The target is a DNA-binding protein from Arcobacteraceae, possibly a single domain of it.

Target sequence: MNLEEEKREIIEDINKMNTESRLWLNTKELSKYLKVSIPLLESWRAKAFGPAYSNLGKRKIIYLKKDIAEFIIYNKVKNL

Starting nanobody, numbered sequentially: EVQLVESGGGLVQAGGSLRLSCVASGIIFGLLNVAWYRQPPGNERDWVATIGYSGIKYADSVKGRFTVSRDNAKNTLYLQMNSLEPEDTATYYCWDFFNEIWGQGTLVTVSS

Folding the sequences together gives this model.
Amino acid sequence: MNLEEEKREIIEDINKMNTESRLWLNTKELSKYLKVSIPLLESWRAKAFGPAYSNLGKRKIIYLKKDIAEFIIYNKVKNL
Amino acid sequence: EVQLVESGGGLVQAGGSLRLSCVASGIIFGLLNVAWYRQPPGNERDWVATIGYSGIKYADSVKGRFTVSRDNAKNTLYLQMNSLEPEDTATYYCWDFFNEIWGQGTLVTVSS
């Protein structure tokens, strides 16, 4: 399975959270999807460890579903 | 297995510069989430900088003086340290977020 197919499958899995009408999740939704606490997601943002995000002002953070998928895929490390 | 090896530490006078290297052995995907930490003598490890998927971030204490960069062809992360101060004296470690592994560290001593 190629990387684009893997991303597509992850995005469709995220859509099962009743979010299909949007291309993005907020912090609370991402916390639920990844099973990672909101404080930990905030720490990841401060240190650039987590998925890419956009700050829309007034502390509104969105994560594009494609960036969430890439984070999941790219944080797998294969040892050869 | 993935291993991280730091090098480039040494003794330097205040105001000087030093470049540290962190070489990954094994195959990692792009070094996308690797950070520099430092441990001053007798203290806990403090976060210094990350070069990550969501961009590059620095601790406030090093902004403007330190620059992180990456050479993916060499599986190497760099930390350029300029305008060094005695407070920068520490053992510097690289840390891979994804594998949760640390390097052995390289000692930087900044003399006044």

Every structure and outcome here is a computed prediction, and none comes from an experiment.

## Trial 1

With I27N, T50N and Y53F, predicted affinity is lower than for the starting design, which remains the incumbent. There, binder I27 touches target L80, T50 hydrogen-bonds to the target's K47 backbone, and Y53 to target E70. Phenylalanine lacks the hydroxyl for that last bond, but the variant has no reliable pose to show which change matters.

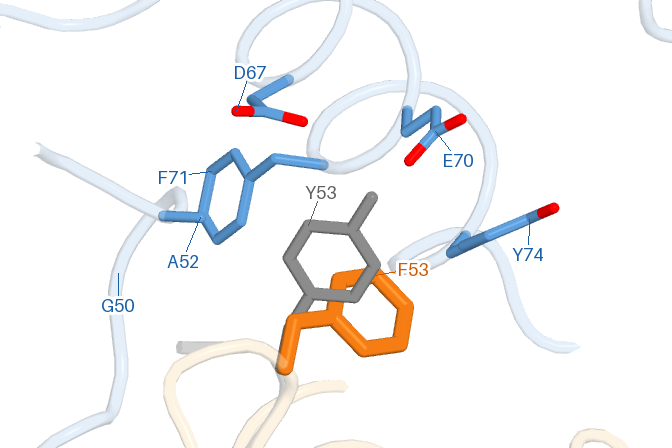
Y53F overlaid on the earlier pose near target E70, F71 and Y74, with the old side chain gray, the new orange and target residues blue. Here and below, any dashes link polar atoms that lie close in one sampled model; only those that persist from model to model count as bonds in the text.

## Trial 2

I27Y, F29I and G55F together score below the incumbent. Binder F29 has no stable contact to lose, and G55 only grazes target A48. A ring in place of that glycine may crowd the site or strain CDR2, though the variant's placement is uncertain.

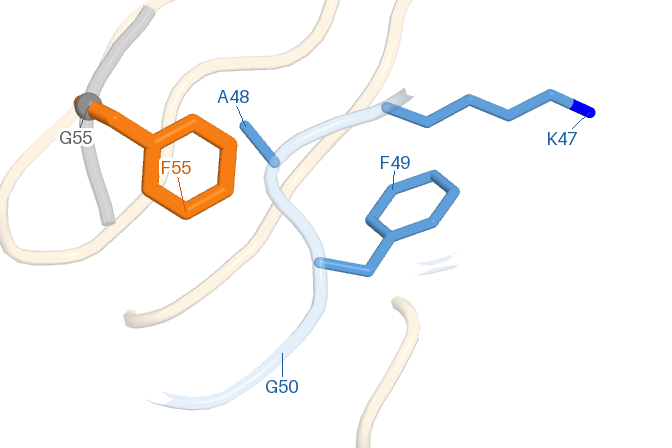
G55F overlaid on the earlier pose near target A48 and F49.

## Trial 3

F98L alone makes a poorer predicted binder. F98, in CDR3, rests against target N75, and with leucine the model settles on no clear pose. Both residues are hydrophobic, so the ring's broad, flat shape probably matters.

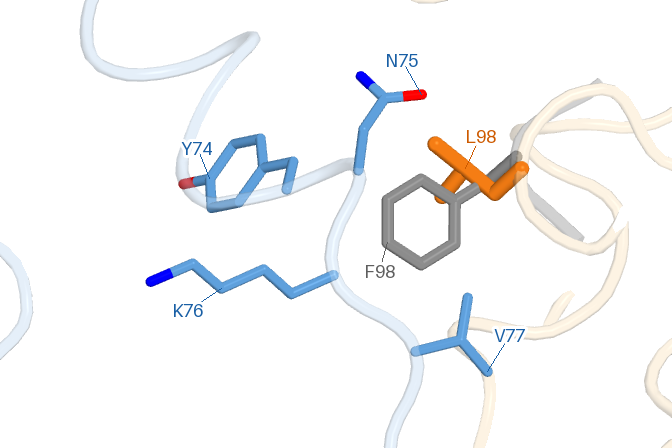
F98L overlaid on the earlier pose near target Y74 and N75.

## Trial 4

The variant with N33E, S54K and F97W is less likely to bind, by the model. Binder N33 hydrogen-bonds to the target's F49 backbone, S54 touches target A52, and F97 lies against target W44, F49 and F71. New charges and a larger ring may fit this mostly nonpolar patch badly, but the new contacts are unresolved.

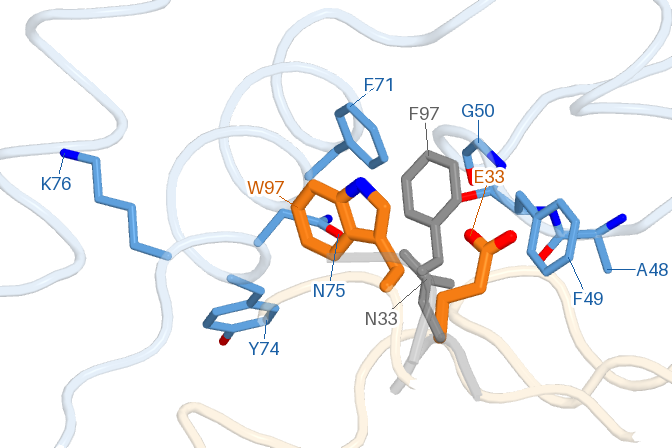
F97W and N33E overlaid on the earlier pose near target F49 and F71.

## Trial 5

N33R, A35K and S54N give a design that is inferior by the score. Binder N33 and A35 both touch the ring of target F49. Two long, positive side chains could be hard to bury there, although no dependable pose confirms this.

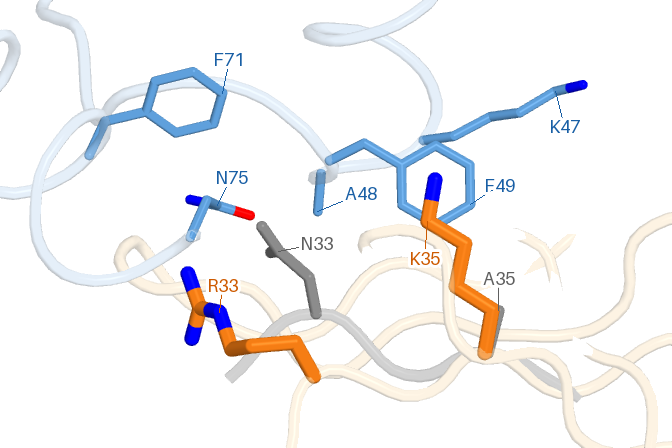
N33R and A35K overlaid on the earlier pose near target A48 and F49.

## Trial 6

After T50I, K57F and F98T, predicted affinity is lower. Isoleucine lacks the hydroxyl that binder T50 can offer the target's K47 backbone. The other changes replace a lysine beside target A48 and the ring against target N75. Any could contribute, and the pose is in doubt.

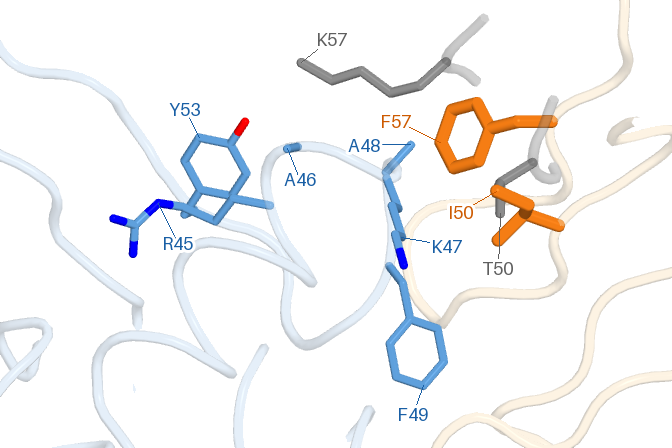
T50I and K57F near target K47, A48 and F49.

## Trial 7

G52K, Y53I and F98G score below the incumbent. Binder G52 sits just within reach of target A48, perhaps leaving little room for lysine. The rings that meet target Y74 and N75 also go, and the model cannot place the variant with confidence.

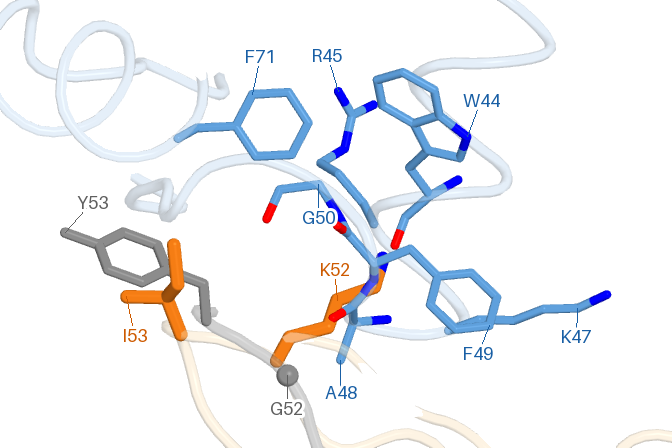
Y53I and G52K overlaid on the earlier pose near target A48, G50 and F71.

## Trial 8

Combining F29A, T50W and F97V yields a poorer predicted binder. Tryptophan may be too large where binder T50 fits against target K47, A48 and F49, and valine too short to reach the aromatics that F97 touches. Without a trustworthy pose, both are inferences.

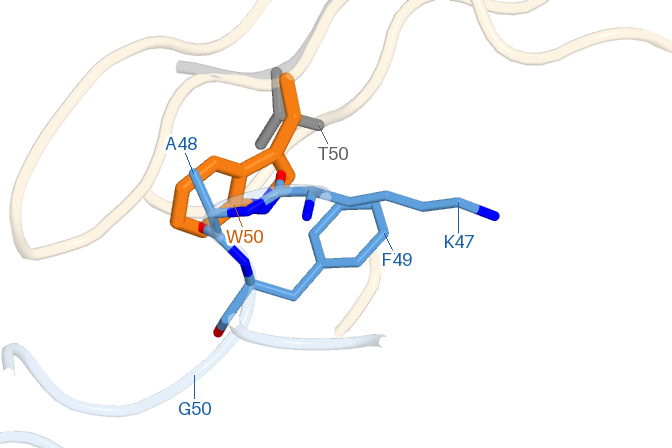
T50W overlaid on the earlier pose near target K47, A48 and F49.

## Trial 9

S54W, F97I and F98W are inferior by the score, so the starting design stays. A large ring replaces the serine beside target A52, and both CDR3 phenylalanines change shape. The fit may suffer at either place, but no clear binding mode emerges.

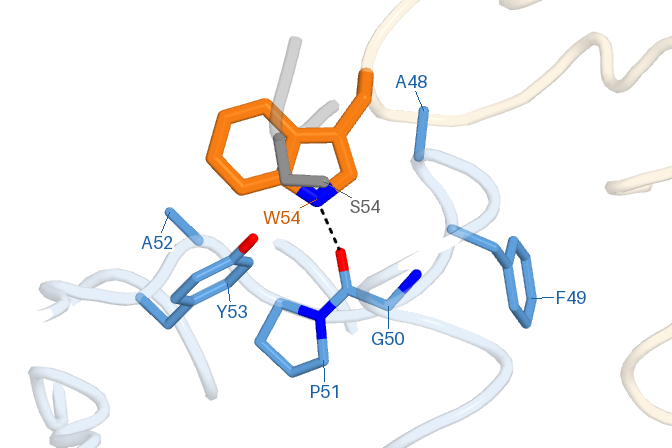
S54W near target P51, A52 and Y53.

## Trial 10

With L32V, Y53L and F97R, predicted affinity is far higher, and this design becomes the incumbent. Binder V32 keeps the contact with target Y74. L53 gives up target A52 and E70, including the hydrogen bond, and lies against target F71 and Y74. R97 leaves target W44 but still touches F49 and F71, adding hydrogen bonds to the target's F49 backbone and N75.

Arginine may suit this spot because its long stem can lie along rings while its tip donates hydrogen bonds, though the three changes share the credit. Nearby, binder N33 now bonds to the target's A48 backbone, and both it and binder A35 lose their packing against target F49.

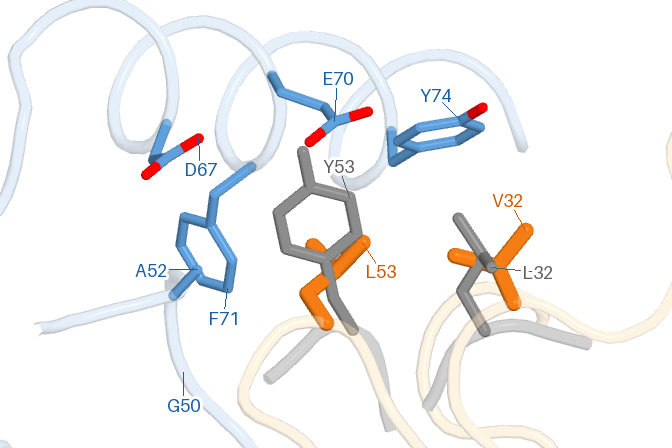
Y53L and L32V near target E70, F71 and Y74.

## Trial 11

N99R scores above the incumbent and is carried forward. The asparagine, in CDR3, scarcely reaches target K78. Arginine lies against that residue and hydrogen-bonds to the backbone of L80, the target's last residue, so its extra length probably explains the gain.

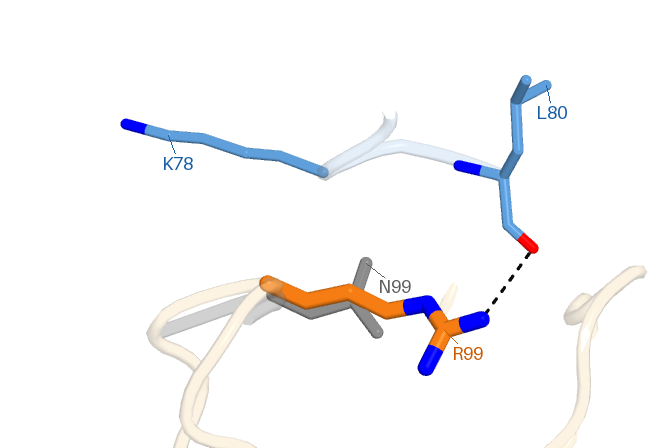
N99R near target K78 and L80.

## Trial 12

K57W on its own makes a much poorer predicted binder. In the incumbent, binder K57 runs along target A46, K47 and A48, whereas the variant has no convincing pose. A slender, flexible chain may follow this stretch better than a rigid double ring.

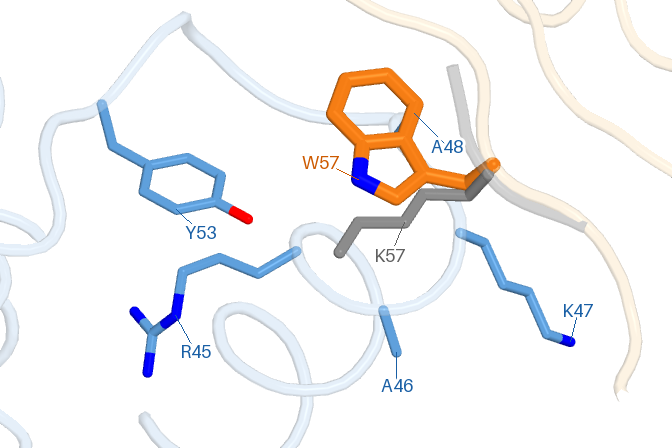
K57W overlaid on the earlier pose near target A46, K47 and A48.

## Trial 13

N33L, K57R and R99G leave the design far less likely to bind, by the model. Glycine removes the side chain that reaches target K78 and L80, and leucine cannot copy the hydrogen bond to target A48. Position 57 keeps its charge but changes shape. The pose is too uncertain to separate these effects.

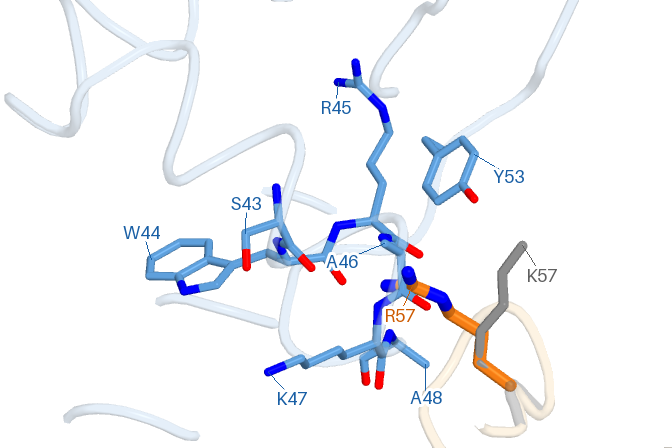
K57R overlaid on the earlier pose near target A46, K47 and A48.

## Trial 14

Predicted affinity is much lower with N33Y, S54T and R97W. Binder N33 and R97 bond to the target backbone at A48 and F49, and S54 touches target Y53. Two bulky rings may crowd this loop and displace arginine's bond, though the model offers no firm placement.

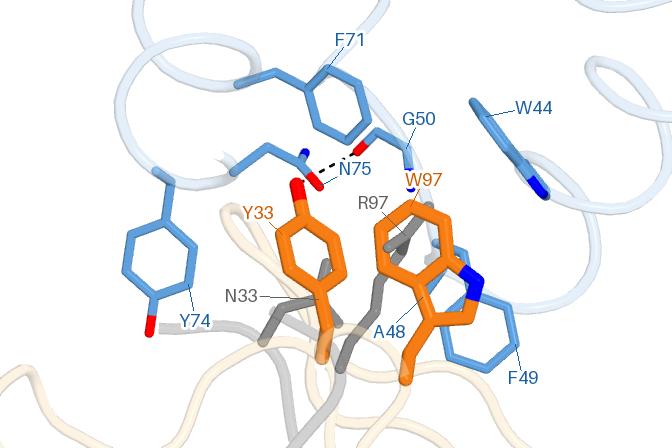
R97W and N33Y near target A48, F49 and F71.

## Trial 15

N33G, G55W and F98Y score far below the incumbent. Binder F98 now lies against target F71, Y74 and N75, where an added hydroxyl might be awkward, as might tryptophan beside target A48. The bond from binder N33 also goes, but the unresolved pose cannot assign blame.

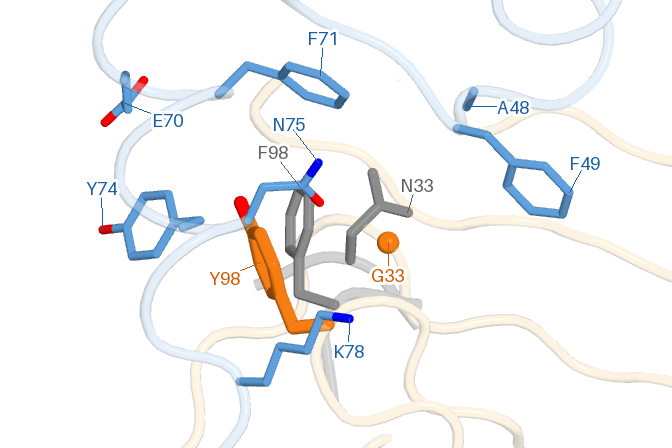
F98Y and N33G overlaid on the earlier pose near target A48, F71, Y74 and N75.

## Trial 16

The single change L53W is greatly inferior by the score. Binder L53 nestles against target F71 and Y74, and with tryptophan the pose becomes unreliable. The larger, stiffer side chain probably does not fit against those rings.

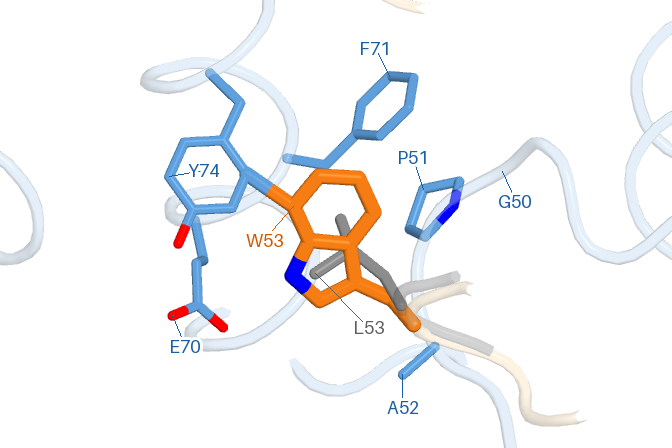
L53W near target F71 and Y74.

## Trial 17

I28T, F29N and N33G make a better predicted binder, the new incumbent. Before the changes, binder I28 touches target L80, F29 touches target V77 and L80, and N33 bonds to target A48. None of the replacements holds a stable contact, and binder R97 loses target F71.

These losses do not explain the gain, but they suggest that the CDR1 contacts are dispensable. N33G also appears in trial 15, which points to G55W or F98Y as the likelier problem there.

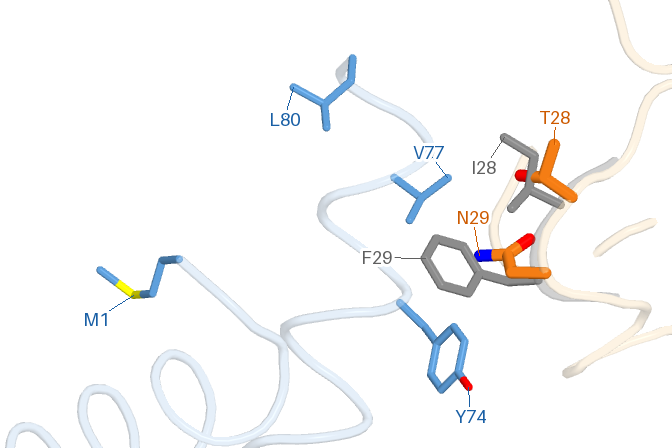
F29N and I28T near target V77 and L80.

## Trial 18

With G52L, F98P and E100L, the design is far less likely to bind, by the model. Leucine cannot keep the salt bridge from binder E100 to target K78. Proline removes the ring against target F71, Y74 and N75, while position 52 gains bulk near target A48. All are plausible costs, with no secure pose to test them.

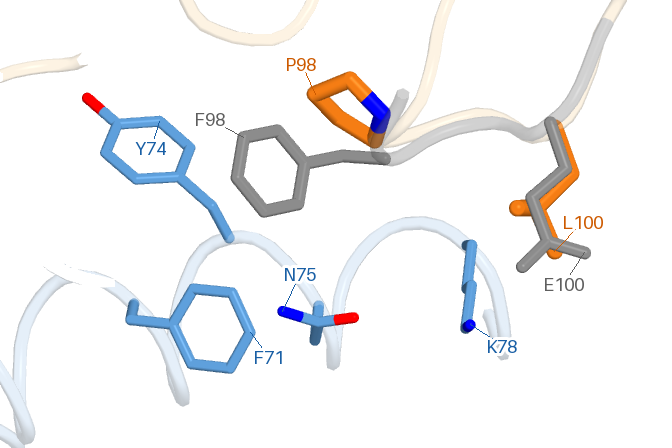
F98P and E100L overlaid on the earlier pose near target Y74, N75 and K78.

## Trial 19

N29I, S54F and K57Y score far below the incumbent. Binder N29 has no lasting contact, but S54 meets target Y53 and K57 follows target A46 to A48. The variant's pose is unclear, though a poor fit for a ring at 57 would echo trial 12.

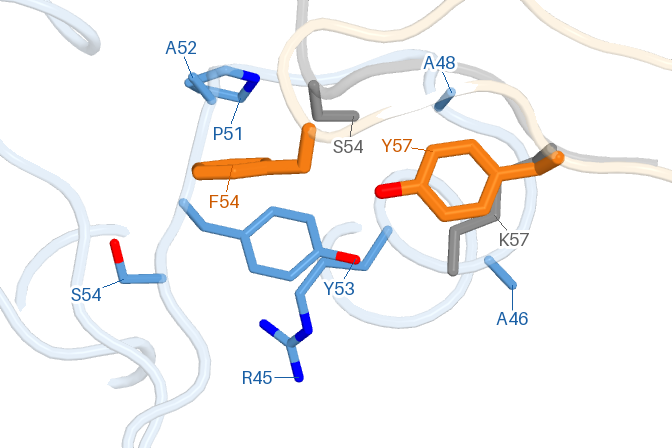
S54F and K57Y overlaid on the earlier pose near target A46, A48 and Y53.

## What the predictions favor

The best design is that of trial 17, which carries I28T, F29N, L32V, N33G, Y53L, F97R and N99R. It scores far above the start, and its interface is modelled with confidence.

Final sequence: EVQLVESGGGLVQAGGSLRLSCVASGITNGLVGVAWYRQPPGNERDWVATIGLSGIKYADSVKGRFTVSRDNAKNTLYLQMNSLEPEDTATYYCWDRFREIWGQGTLVTVSS

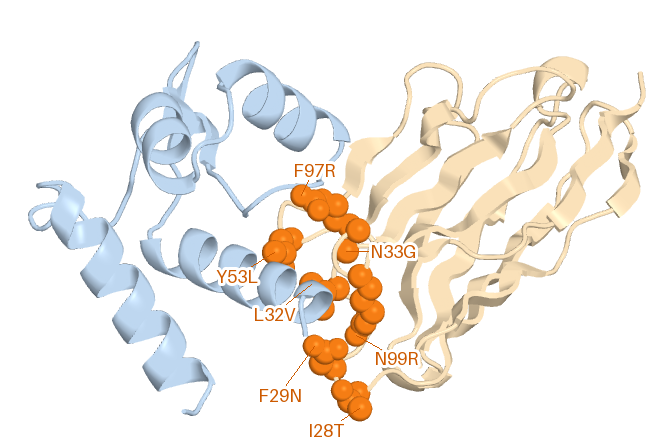
The final complex, with the target pale blue, the binder pale orange and side chains changed from the start as orange spheres.

On the target's A46 to F49 stretch, the predictions favor aromatic packing combined with hydrogen bonds to the backbone. Binder W47 and W95 cover target F49, T50 and R97 bond to the backbone of target K47 and F49, and a flexible K57 lies alongside. Binder S54 adds a contact with target Y53.

On the target helix bearing F71, Y74 and N75, they favor moderately sized hydrophobes at binder V32 and L53, and a phenylalanine at 98. Binder E100 supplies a negative partner for target K78. R99 helps when introduced, although its contacts are not among the steady ones in the final model.

The clearest things to avoid are tryptophan at binder positions 53 and 57 and leucine at 98, each tested alone. Added bulk at 50, 52, 54 and 55 is also suspect, but appears only alongside other changes. Large hydrophobes at 28 and 29, and a side chain at 33, seem unnecessary.